The target was a hydrogenase maturation factor from Paenibacillus, possibly a single domain of the full protein.

Target sequence (residues unprefixed): MEQFTINLNQIGGAYQQGDWEHIDAIYKRARARITQGSPVVLYRDTANGSFITVRVYEQLSELEEWIQHMEEEYGLTEPYLL

Starting antibody Fv (heavy chain H: and light chain L:, each numbered sequentially): VH: QVQLQESGAEVMKPGASVKISCKATGYIITHYYMEWVKQRPGHGLEWIGEIDPKNGKTYYNEKFKGKATFTADTSSNTAYMQLSSLTSEDSAVYYCARSRGPMGYWGQGTTLTVSS VL: DIELTQSPATLSVTPGDSVSLSCRASQSIIDELHWYQQKSHESPRLLIKYATIRMSGIPSRFSGSGSGTDFTLSINSVETEDFGMYFCQQDEDKPYTFGGGTKLEIK

The two are predicted to dock like this:
């Protein structure tokens, strides 16, 4: 089983920098892996230098739900003017 | 709510240039790509290219290199497309569309007529 | 360039009929296929993204399927507001390309 991995710390940093090209390249590769029958693993680093698996996505709808959550968290889908 | 408002219809003579604007409201244009699409009756939809307004990086469909030029003004939240050396083949409706992946929001379209 | 071939060019149906619209890519685009509706005198409207994901606000009678090179937009029980043009579009590779469209018209 070949897994595609996403580092949550790294992608969160890319959102903070507005590096949409990098983010979208990661998402494109992740969607392709799921469509081809491979899982996508979301993980984060810990202070100890190890990592924690946060989620494993095996269906495109699950991945897209998480992507939409990330977009909302960083204010990209419906920005507020207040 | 997200809205893309394009500039009004244009009637131009061959050889002229035109600049079409696409003003975004409801979001900050540096958060998304802006796509430009041409539609002529009988020719369907053609992708002209895109601009990343955050850094001004552009990609043009080879068919439109030298014809179209994209710019963006982040202070006015507006993207622009200039079409140069107009011919009758440039008569079409032109759309701007916001994208990250698919084109989720479209302008109302700008009709360009190039006639002698 | 990745060519998208839509078929049929025209579907003439009565409201209540169910229909399928085909989009075929000249090479694999995996899941990078999007469906748009364009009614007369309107801008395109995104219906389905990534082949299968219905956009918020799109009626459940619309569904998308397929991957690789063969894609289908299905409309279960066509309503009068559904008549218009339907386009597929790929963004797997630049230049991005559209299919030639399928016109859905009242019989």
């Amino acid at each position: 089983m070949e897994q595609f991995t996403i580092n949550l710390n790294q992608i969160g940093g890319a959102y903070q920098q507005g590096d949409w090209e990098h983010i979208d390249a990661i998402y494109k590769r992740a969607r392709a892996r799921i469509t081809q029958g491979s899982p996508v693993v979301l993980y984060r680093d810990t202070a100890n230098g190890s990592f924690i698996t946060v989620r494993v996505y095996e269906q495109l709808s699950e991945l897209e739900e998480w992507i939409q959550h990330m977009e909302e968290e960083y204010g990209l889908t419906e920005p507020y003017l207040l | 709510q997200v809205q893309l408002q394009e500039s009004g219809a244009e009637v131009m003579k061959p050889g002229a240039s035109v600049k079409i604007s696409c003003k975004a409201t409801g979001y900050i244009i540096t958060h998304y790509y802006m796509e430009w699409v041409k539609q002529r009756p009988g020719h369907g939809l053609e992708w002209i290219g895109e601009i990343d307004p955050k850094n001004g990086k552009t990609y043009y469909n080879e068919k439109f290199k030298g014809k179209a030029t994209f710019t963006a003004d982040t202070s006015s939240n507006t993207a622009y497309m200039q079409l140069s050396s107009l011919t009758s083949e440039d008569s079409a409706v032109y759309y701007c569309a916001r994208s990250r992946g698919p084109m989720g929001y479209w302008g109302q379209g700008t009709t360009l007529t190039v006639s002698s | 360039d990745i060519e998208l071939t839509q078929s049929p060019a025209t579907l003439s149906v009565t409201p209540g009929d169910s229909v399928s619209l085909s989009c075929r890519a000249s090479q694999s685009i995996i899941d990078e296929l999007h469906w748009y509706q364009q009614k007369s005198h309107e801008s395109p409207r995104l219906l389905i993204k990534y082949a299968t994901i219905r956009m918020s606000g799109i009626p459940s009678r619309f569904s998308g399927s397929g991957s690789g090179t063969d894609f289908t937009l299905s409309i279960n029980s066509v309503e009068t507001e559904d008549f218009g043009m339907y386009f597929c579009q790929q963004d797997e590779d630049k230049p991005y390309t559209f299919g030639g469209g399928t016109k859905l018209e009242i019989k």

All structures and effects were computed rather than measured, each effect by comparing predicted interfaces.

## Mutant 1

Our model suggested that H:Arg100Gln/L:Tyr50Arg severely hindered recognition of the target, leaving no reliable binding mode. In the starting design, H:Arg100 of CDR-H3 lay against Trp20 and formed salt bridges with Asp24 and Glu71, which neutral glutamine cannot do. L:Tyr50 of CDR-L2 packed against and hydrogen-bonded to Arg31, which would probably repel an arginine. Either mutation could have been responsible.

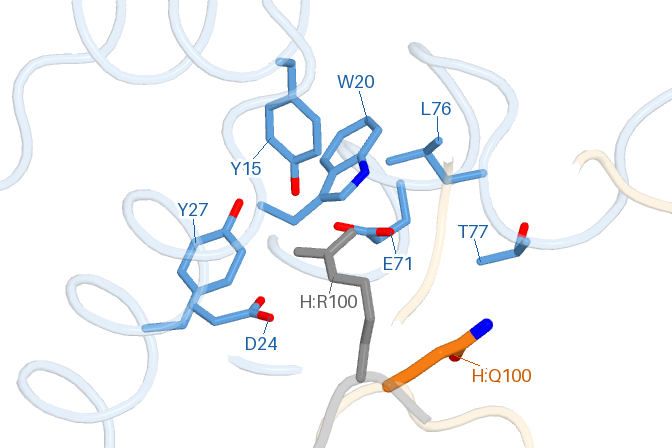
H:Arg100Gln is laid onto the earlier pose near Trp20, Asp24 and Glu71, with the old side chain gray, the new one orange and target residues blue. Each close-up shows one of several predicted models, with close polar atoms joined by dashes; only those that persist from model to model count as bonds in the text.

## Mutant 2

On first assessment, L:Ile30Gln/L:Asp91Glu seemed to hurt predicted binding badly. L:Ile30 of CDR-L1 had rested on the helical residues Ala32 and Thr35, while L:Asp91 of CDR-L3 only grazed Lys28. The mutant could not be placed with confidence, perhaps because polar glutamine suited that small patch less well than isoleucine.

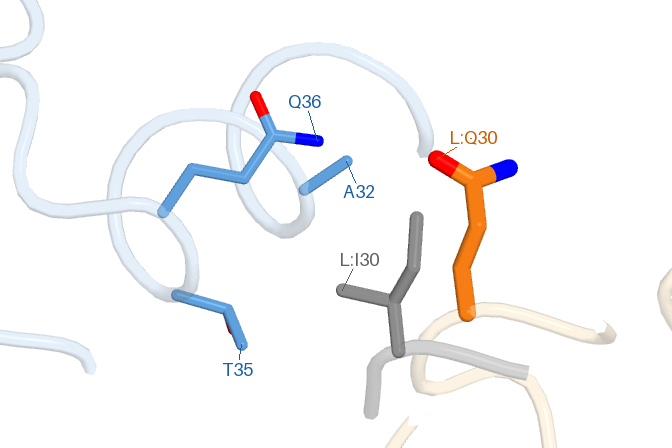
L:Ile30Gln is shown with Ala32, Thr35 and Gln36.

## Mutant 3

Our calculations indicated that L:Asp31Leu/L:Tyr50Glu strongly disfavored complex formation, and no dependable pose emerged. L:Asp31 had contacted Arg31 and hydrogen-bonded to Thr35, a bond unavailable to a leucine side chain. Glutamate at L:50 complemented Arg31 in charge, but it removed the aromatic ring and may have been repelled by nearby Glu64.

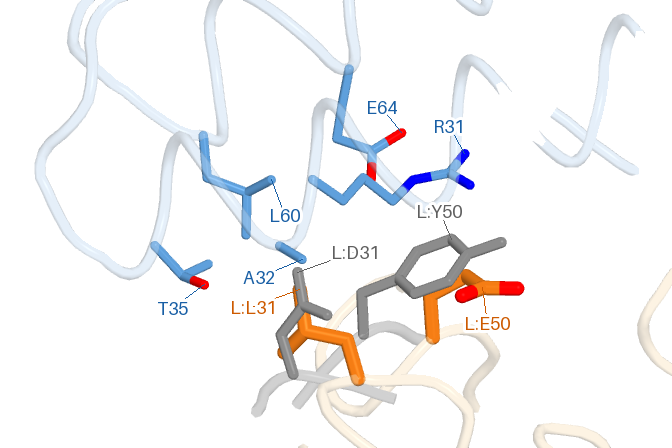
L:Asp31Leu and L:Tyr50Glu are shown with Arg31, Thr35, Leu60 and Glu64.

## Mutant 4

The L:Glu32Gln mutant was predicted to bind about as well as the current lead, still the starting design. Glutamine preserved the packing against Lys28 but gave up the salt bridge to Arg31, and H:His31 lost its contact with Trp20. This salt bridge therefore appeared dispensable.

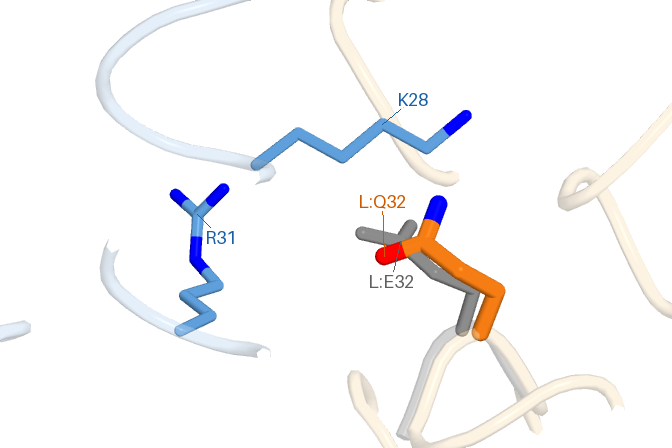
L:Glu32Gln is shown with Lys28 and Arg31.

## Mutant 5

Our model suggested that H:His31Leu/H:Arg100Ala/L:Asp31Glu greatly impaired recognition, with no trustworthy pose remaining. H:His31 of CDR-H1 had packed against Trp20 and Leu76, and L:Asp31 against Arg31 and Thr35. Alanine at H:100 could neither pair with Asp24 and Glu71 nor cover much of Trp20, a plausible cause that was not isolated.

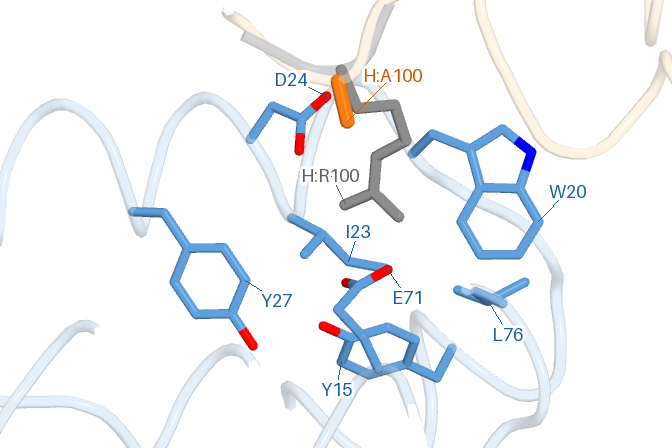
H:Arg100Ala is superimposed on the earlier pose near Trp20, Asp24 and Glu71.

## Mutant 6

An initial evaluation of H:Tyr32Leu/H:Arg100Lys/L:Ile53Val pointed to much weaker predicted binding and gave no credible complex. H:Tyr32 had packed on the loop residue Leu76 and hydrogen-bonded to its backbone, and L:Ile53 had lain against Leu60 and Glu64. Leucine lacked the hydroxyl, valine had less reach, and lysine kept the charge without arginine's broad guanidinium group. Their effects could not be separated.

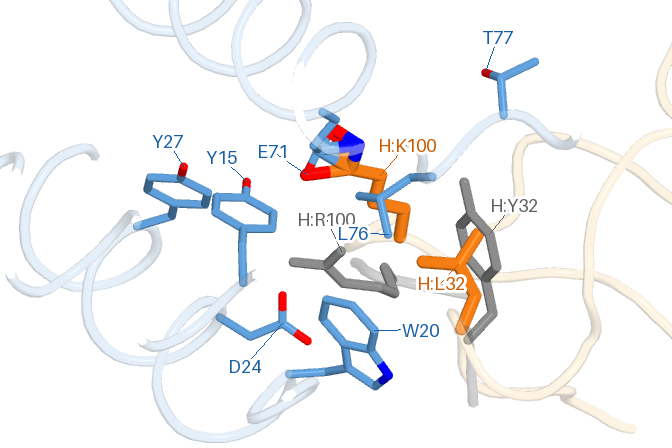
H:Arg100Lys and H:Tyr32Leu are shown with Trp20, Asp24, Glu71 and Leu76.

## Mutant 7

By our calculations, H:His31Leu/L:Glu32Gln/L:Ile53His heavily disfavored complex formation, and the binding mode became uncertain. Because L:Glu32Gln had been tolerated alone, suspicion fell on the other mutations or on the combination. Leucine replaced the ring that had met Trp20 and Leu76, while histidine brought a polar ring to where isoleucine had packed on Leu60.

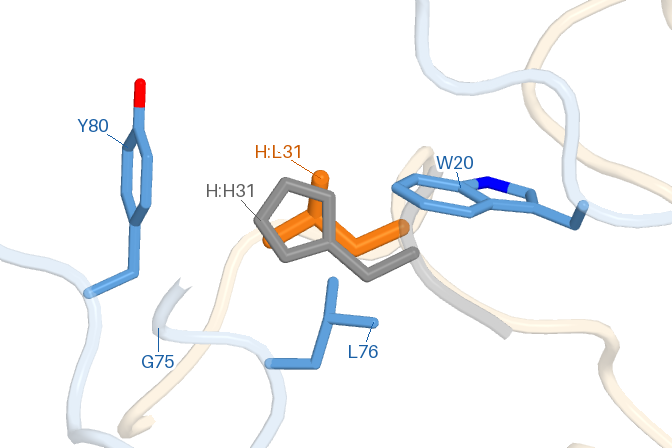
H:His31Leu is shown with Trp20, Gly75, Leu76 and Tyr80.

## Mutant 8

The L:Glu92Tyr mutant was expected to bind far less avidly than the current lead, and it yielded no reliable pose. L:Glu92 of CDR-L3 had held Lys28 through a salt bridge and a backbone hydrogen bond. This single mutation was enough for the loss, presumably because tyrosine removed the negative charge, added bulk, or both.

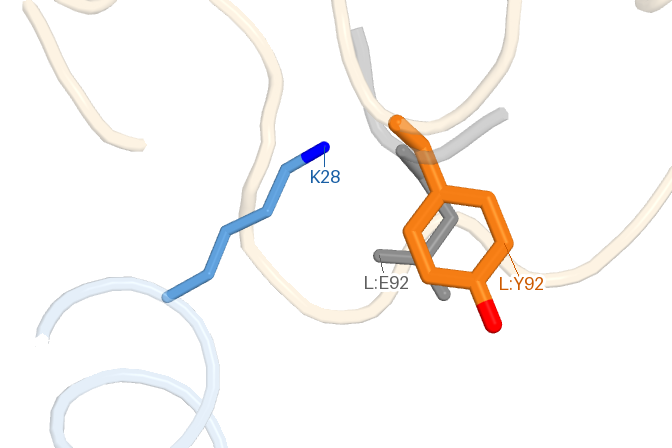
L:Glu92Tyr is shown with Lys28.

## Mutant 9

Our model suggested that H:Asp52Leu enhanced recognition of the target. The CDR-H2 aspartate had only brushed Trp20, whereas leucine packed against it, and H:Arg100 gained packing against Asp24. A nonpolar side chain probably suited the indole better, and removing a negative charge near Glu21 may also have helped. This mutant became the current lead.

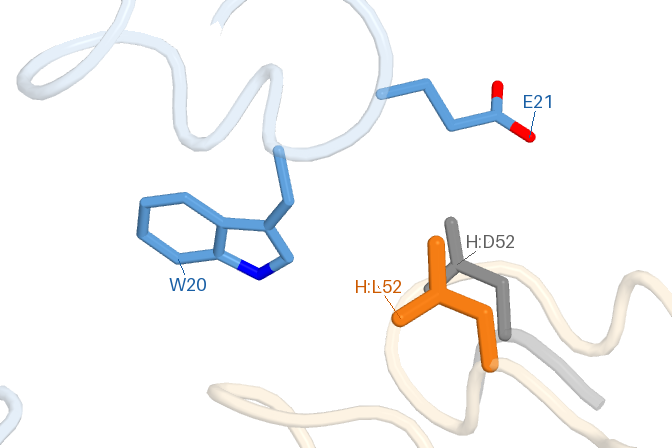
H:Asp52Leu is shown with Trp20 and Glu21.

## Mutant 10

At first inspection, H:Lys54Gln/L:Asp91Ser seemed neutral for predicted binding. In the current lead, H:Lys54 packed against Gly18 and Trp20. Glutamine kept the Trp20 contact and hydrogen-bonded to the Gly18 backbone, while serine at L:91 remained as marginal to Lys28 as aspartate had been. Neither charge appeared essential, and the mutations were not retained.

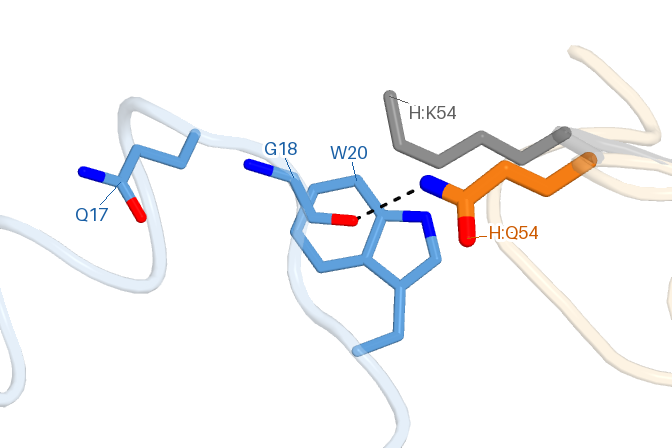
H:Lys54Gln is shown with Gln17, Gly18 and Trp20.

## Mutant 11

Our calculations indicated that H:Lys57Phe/H:Tyr105Arg disfavored complex formation. H:Lys57 of CDR-H2 had formed a salt bridge with Glu21, but phenylalanine found no lasting contact, and the backbone hydrogen bond between H:Thr30 and Trp20 also disappeared. Neither residue at H:105 engaged the target consistently, making the lost ion pair the likelier explanation.

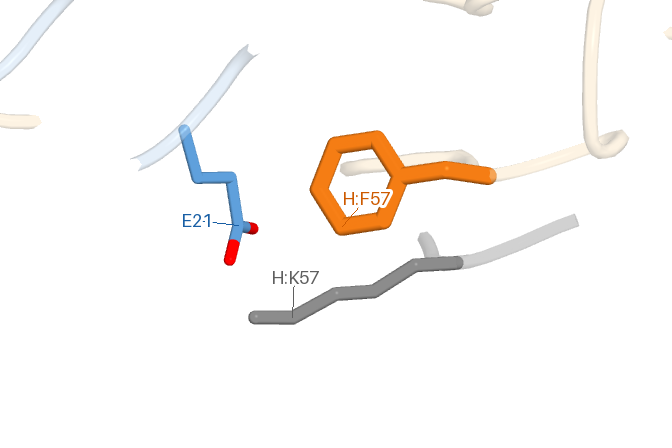
H:Lys57Phe is shown with Glu21.

## Mutant 12

The H:Gly26Asp/H:Ile28Thr/H:Tyr32Lys mutant was predicted to bind much less avidly than the current lead and could not be positioned reliably. These CDR-H1 residues had faced the target's C-terminal stretch, with H:Gly26 skimming Leu81, H:Ile28 packing on Leu82 and H:Tyr32 holding Leu76. Charged or polar replacements may have been ill suited to these leucines.

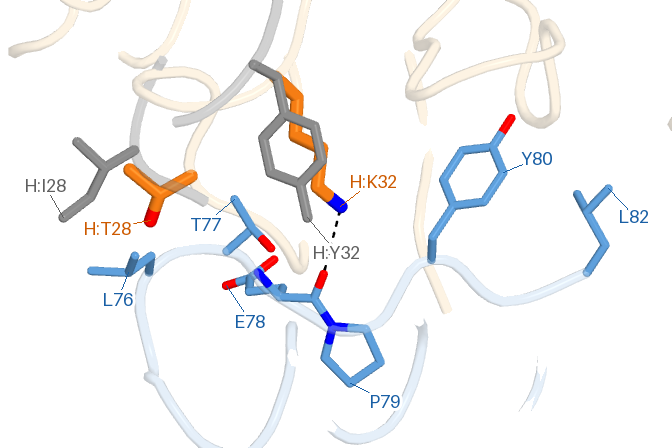
H:Tyr32Lys and H:Ile28Thr are shown with Leu76, Pro79, Tyr80 and Leu82.

## Mutant 13

Our model suggested that L:Ile30Gly/L:Lys49Arg/L:Tyr50Arg sharply hindered recognition, leaving the pose unresolved. Glycine removed the side chain that had covered Ala32 and Thr35, and arginine at L:50 again put a positive charge where tyrosine had met Arg31. The framework residue L:Lys49 had paired with Glu64, as arginine could in principle also do.

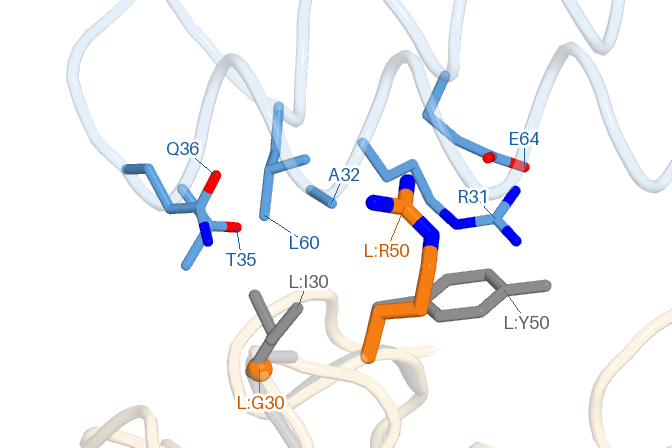
L:Tyr50Arg and L:Ile30Gly are laid onto the earlier pose near Arg31, Ala32, Thr35 and Glu64.

## Mutant 14

A first look at H:Lys54His suggested little change in predicted binding. Histidine packed against Gly18 and Trp20 as lysine had, although L:Tyr50 lost its hydrogen bond to Arg31. Together with mutant 10, this implied that H:54 accepted varied polar side chains. The current lead was unchanged.

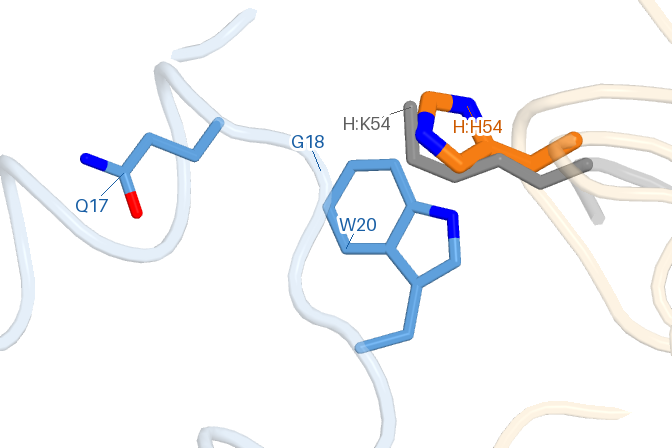
H:Lys54His is shown with Gln17, Gly18 and Trp20.

## Mutant 15

Our calculations indicated that H:Tyr33Glu/L:Asp31Glu favored complex formation. The longer glutamate at L:31 kept the packing on Arg31 and Thr35 and the hydrogen bond to Thr35. It also reached Leu60, formed a salt bridge with Arg31 and hydrogen-bonded to the Ala32 backbone. H:Tyr33 had scarcely met Glu21 and Asp24, and its replacement set a like charge near Asp24, so the gain more plausibly came from the light chain.

Elsewhere, H:Leu52 shifted from Trp20 to Glu21, H:Tyr59 hydrogen-bonded to Glu21, and L:Ile53 reached Ser61. Packing was lost between H:Lys54 and Gly18 and between H:Arg100 and Asp24. Both mutations were carried into the new current lead.

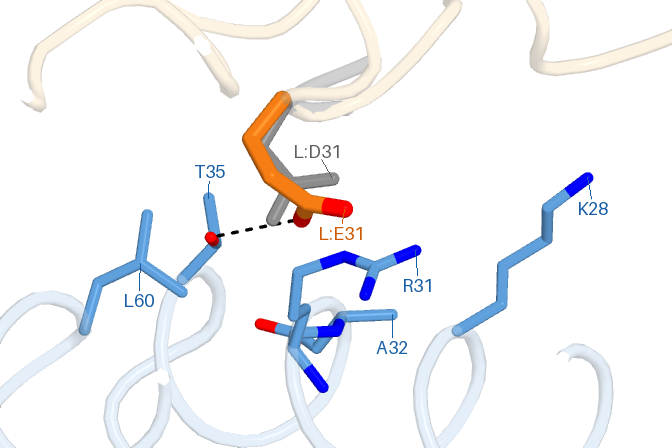
L:Asp31Glu is shown with Arg31, Ala32, Thr35 and Leu60.

## Mutant 16

The H:Gly26Ser mutant was expected to bind about as well as the current lead. Glycine had made only glancing contact with Glu78 and Pro79, and serine only with Glu78, consistent with a peripheral position. L:Ile53 lost its packing on Ser61 without evident cost. The mutation was not kept.

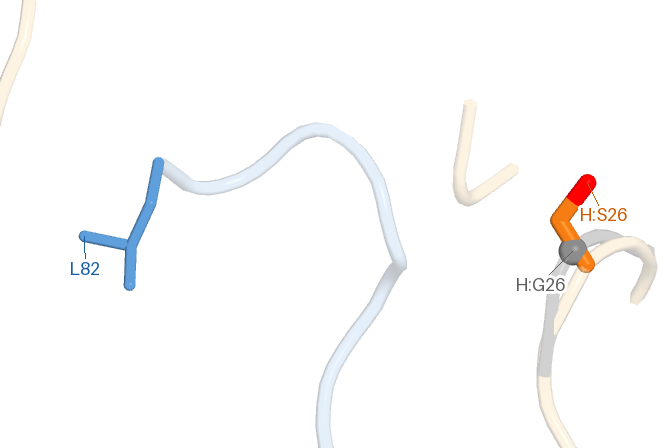
H:Gly26Ser is shown with Leu82.

## Mutant 17

Our model suggested that H:His31Gln/H:Lys54Val/L:Tyr50Arg greatly hindered recognition, and no convincing complex was obtained. H:His31 had packed on Leu76, whereas H:Lys54 was by then only loosely associated with Gln17, Gly18 and Trp20. L:Tyr50 had hydrogen-bonded to Arg31 and packed against both it and Glu64. Loss of this ring was a recurring suspect, although it was never tested alone.

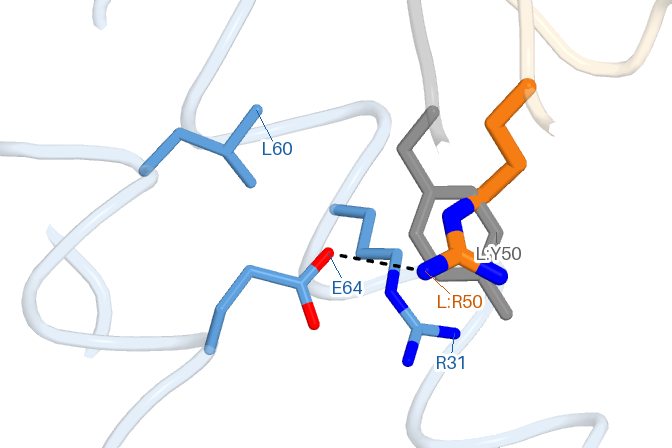
L:Tyr50Arg is shown with Arg31, Leu60 and Glu64.

## Mutant 18

On initial assessment, H:Glu33Tyr/H:Tyr105Leu/L:Glu31Pro seemed to help predicted binding. Restoring H:Tyr33 removed the like charge near Asp24, and H:Arg100 regained its packing there. Proline at L:31 gave up glutamate's salt bridge and hydrogen bonds yet still packed against Arg31, Thr35 and Leu60, and it may have stiffened CDR-L1. H:Tyr105 had grazed Glu78, while leucine made no persistent contact.

H:His31 recovered its contact with Trp20 and H:Lys54 with Gly18, but H:Tyr32 no longer packed on Leu76 and H:Tyr59 lost its bond to Glu21. No single mutation could be credited, and all three were retained.

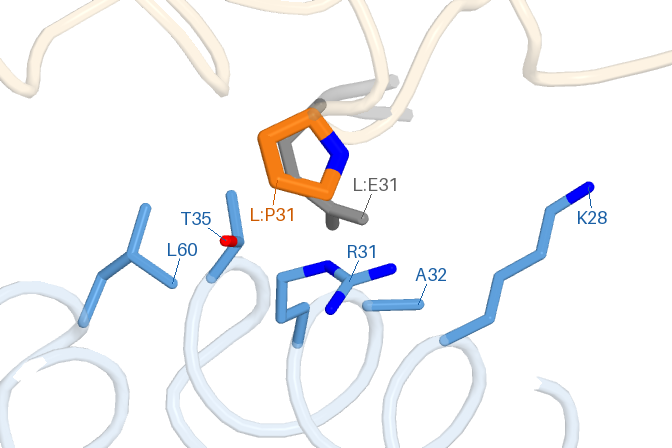
L:Glu31Pro is shown with Arg31, Thr35 and Leu60.

## The final design and the target's preferences

Mutant 18 was the best design overall, differing from the start by H:Asp52Leu/H:Tyr105Leu/L:Asp31Pro. It was predicted to bind far better than the starting Fv, through a confidently modelled interface.

Final sequence: VH: QVQLQESGAEVMKPGASVKISCKATGYIITHYYMEWVKQRPGHGLEWIGEILPKNGKTYYNEKFKGKATFTADTSSNTAYMQLSSLTSEDSAVYYCARSRGPMGLWGQGTTLTVSS VL: DIELTQSPATLSVTPGDSVSLSCRASQSIIPELHWYQQKSHESPRLLIKYATIRMSGIPSRFSGSGSGTDFTLSINSVETEDFGMYFCQQDEDKPYTFGGGTKLEIK

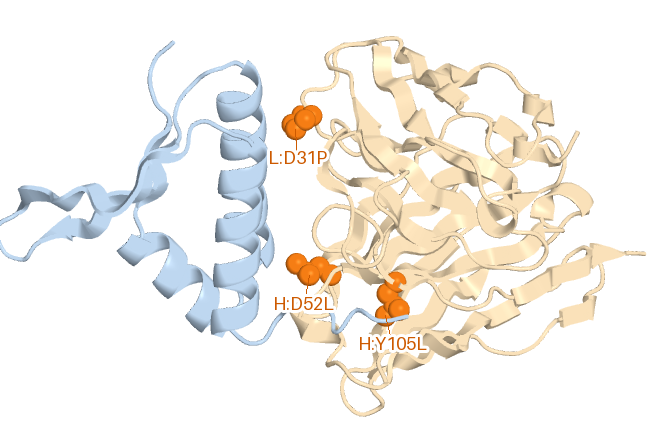
The whole final complex is shown with the target pale blue, the binder pale orange and the side chains that differ from the start as orange spheres.

On the heavy chain, the predictions favored positive charges facing the target's acidic helical residues: arginine at H:100 for Asp24 and Glu71, and lysine at H:57 for Glu21. The rings of H:His31 and H:Tyr32 served the region of Trp20 and Leu76, aided by the backbone hydrogen bond at H:Thr30. Leucine was preferred to aspartate at H:52, although its packing on Trp20 did not persist.

On the light chain, they favored tyrosine at L:50 against Arg31, isoleucine at L:30 and L:53 against Thr35 and Leu60 respectively, and lysine at L:49 beside Glu64. Glutamate and proline at L:31 both appeared in improved designs and both reached Leu60, suggesting that packing mattered more there than charge. Glutamate was preferred to tyrosine at L:92, even though only its backbone bond to Lys28 remained in the final model.

The predictions argued against replacing H:Arg100, L:Tyr50 or the other packing residues of CDR-H1, CDR-L1 and CDR-L2 named above, and against acidic side chains near Glu21 and Asp24, though most of this evidence came from combined mutations. Modest substitutions at H:26, H:54, L:32 and L:91 were tolerated but brought no predicted gain.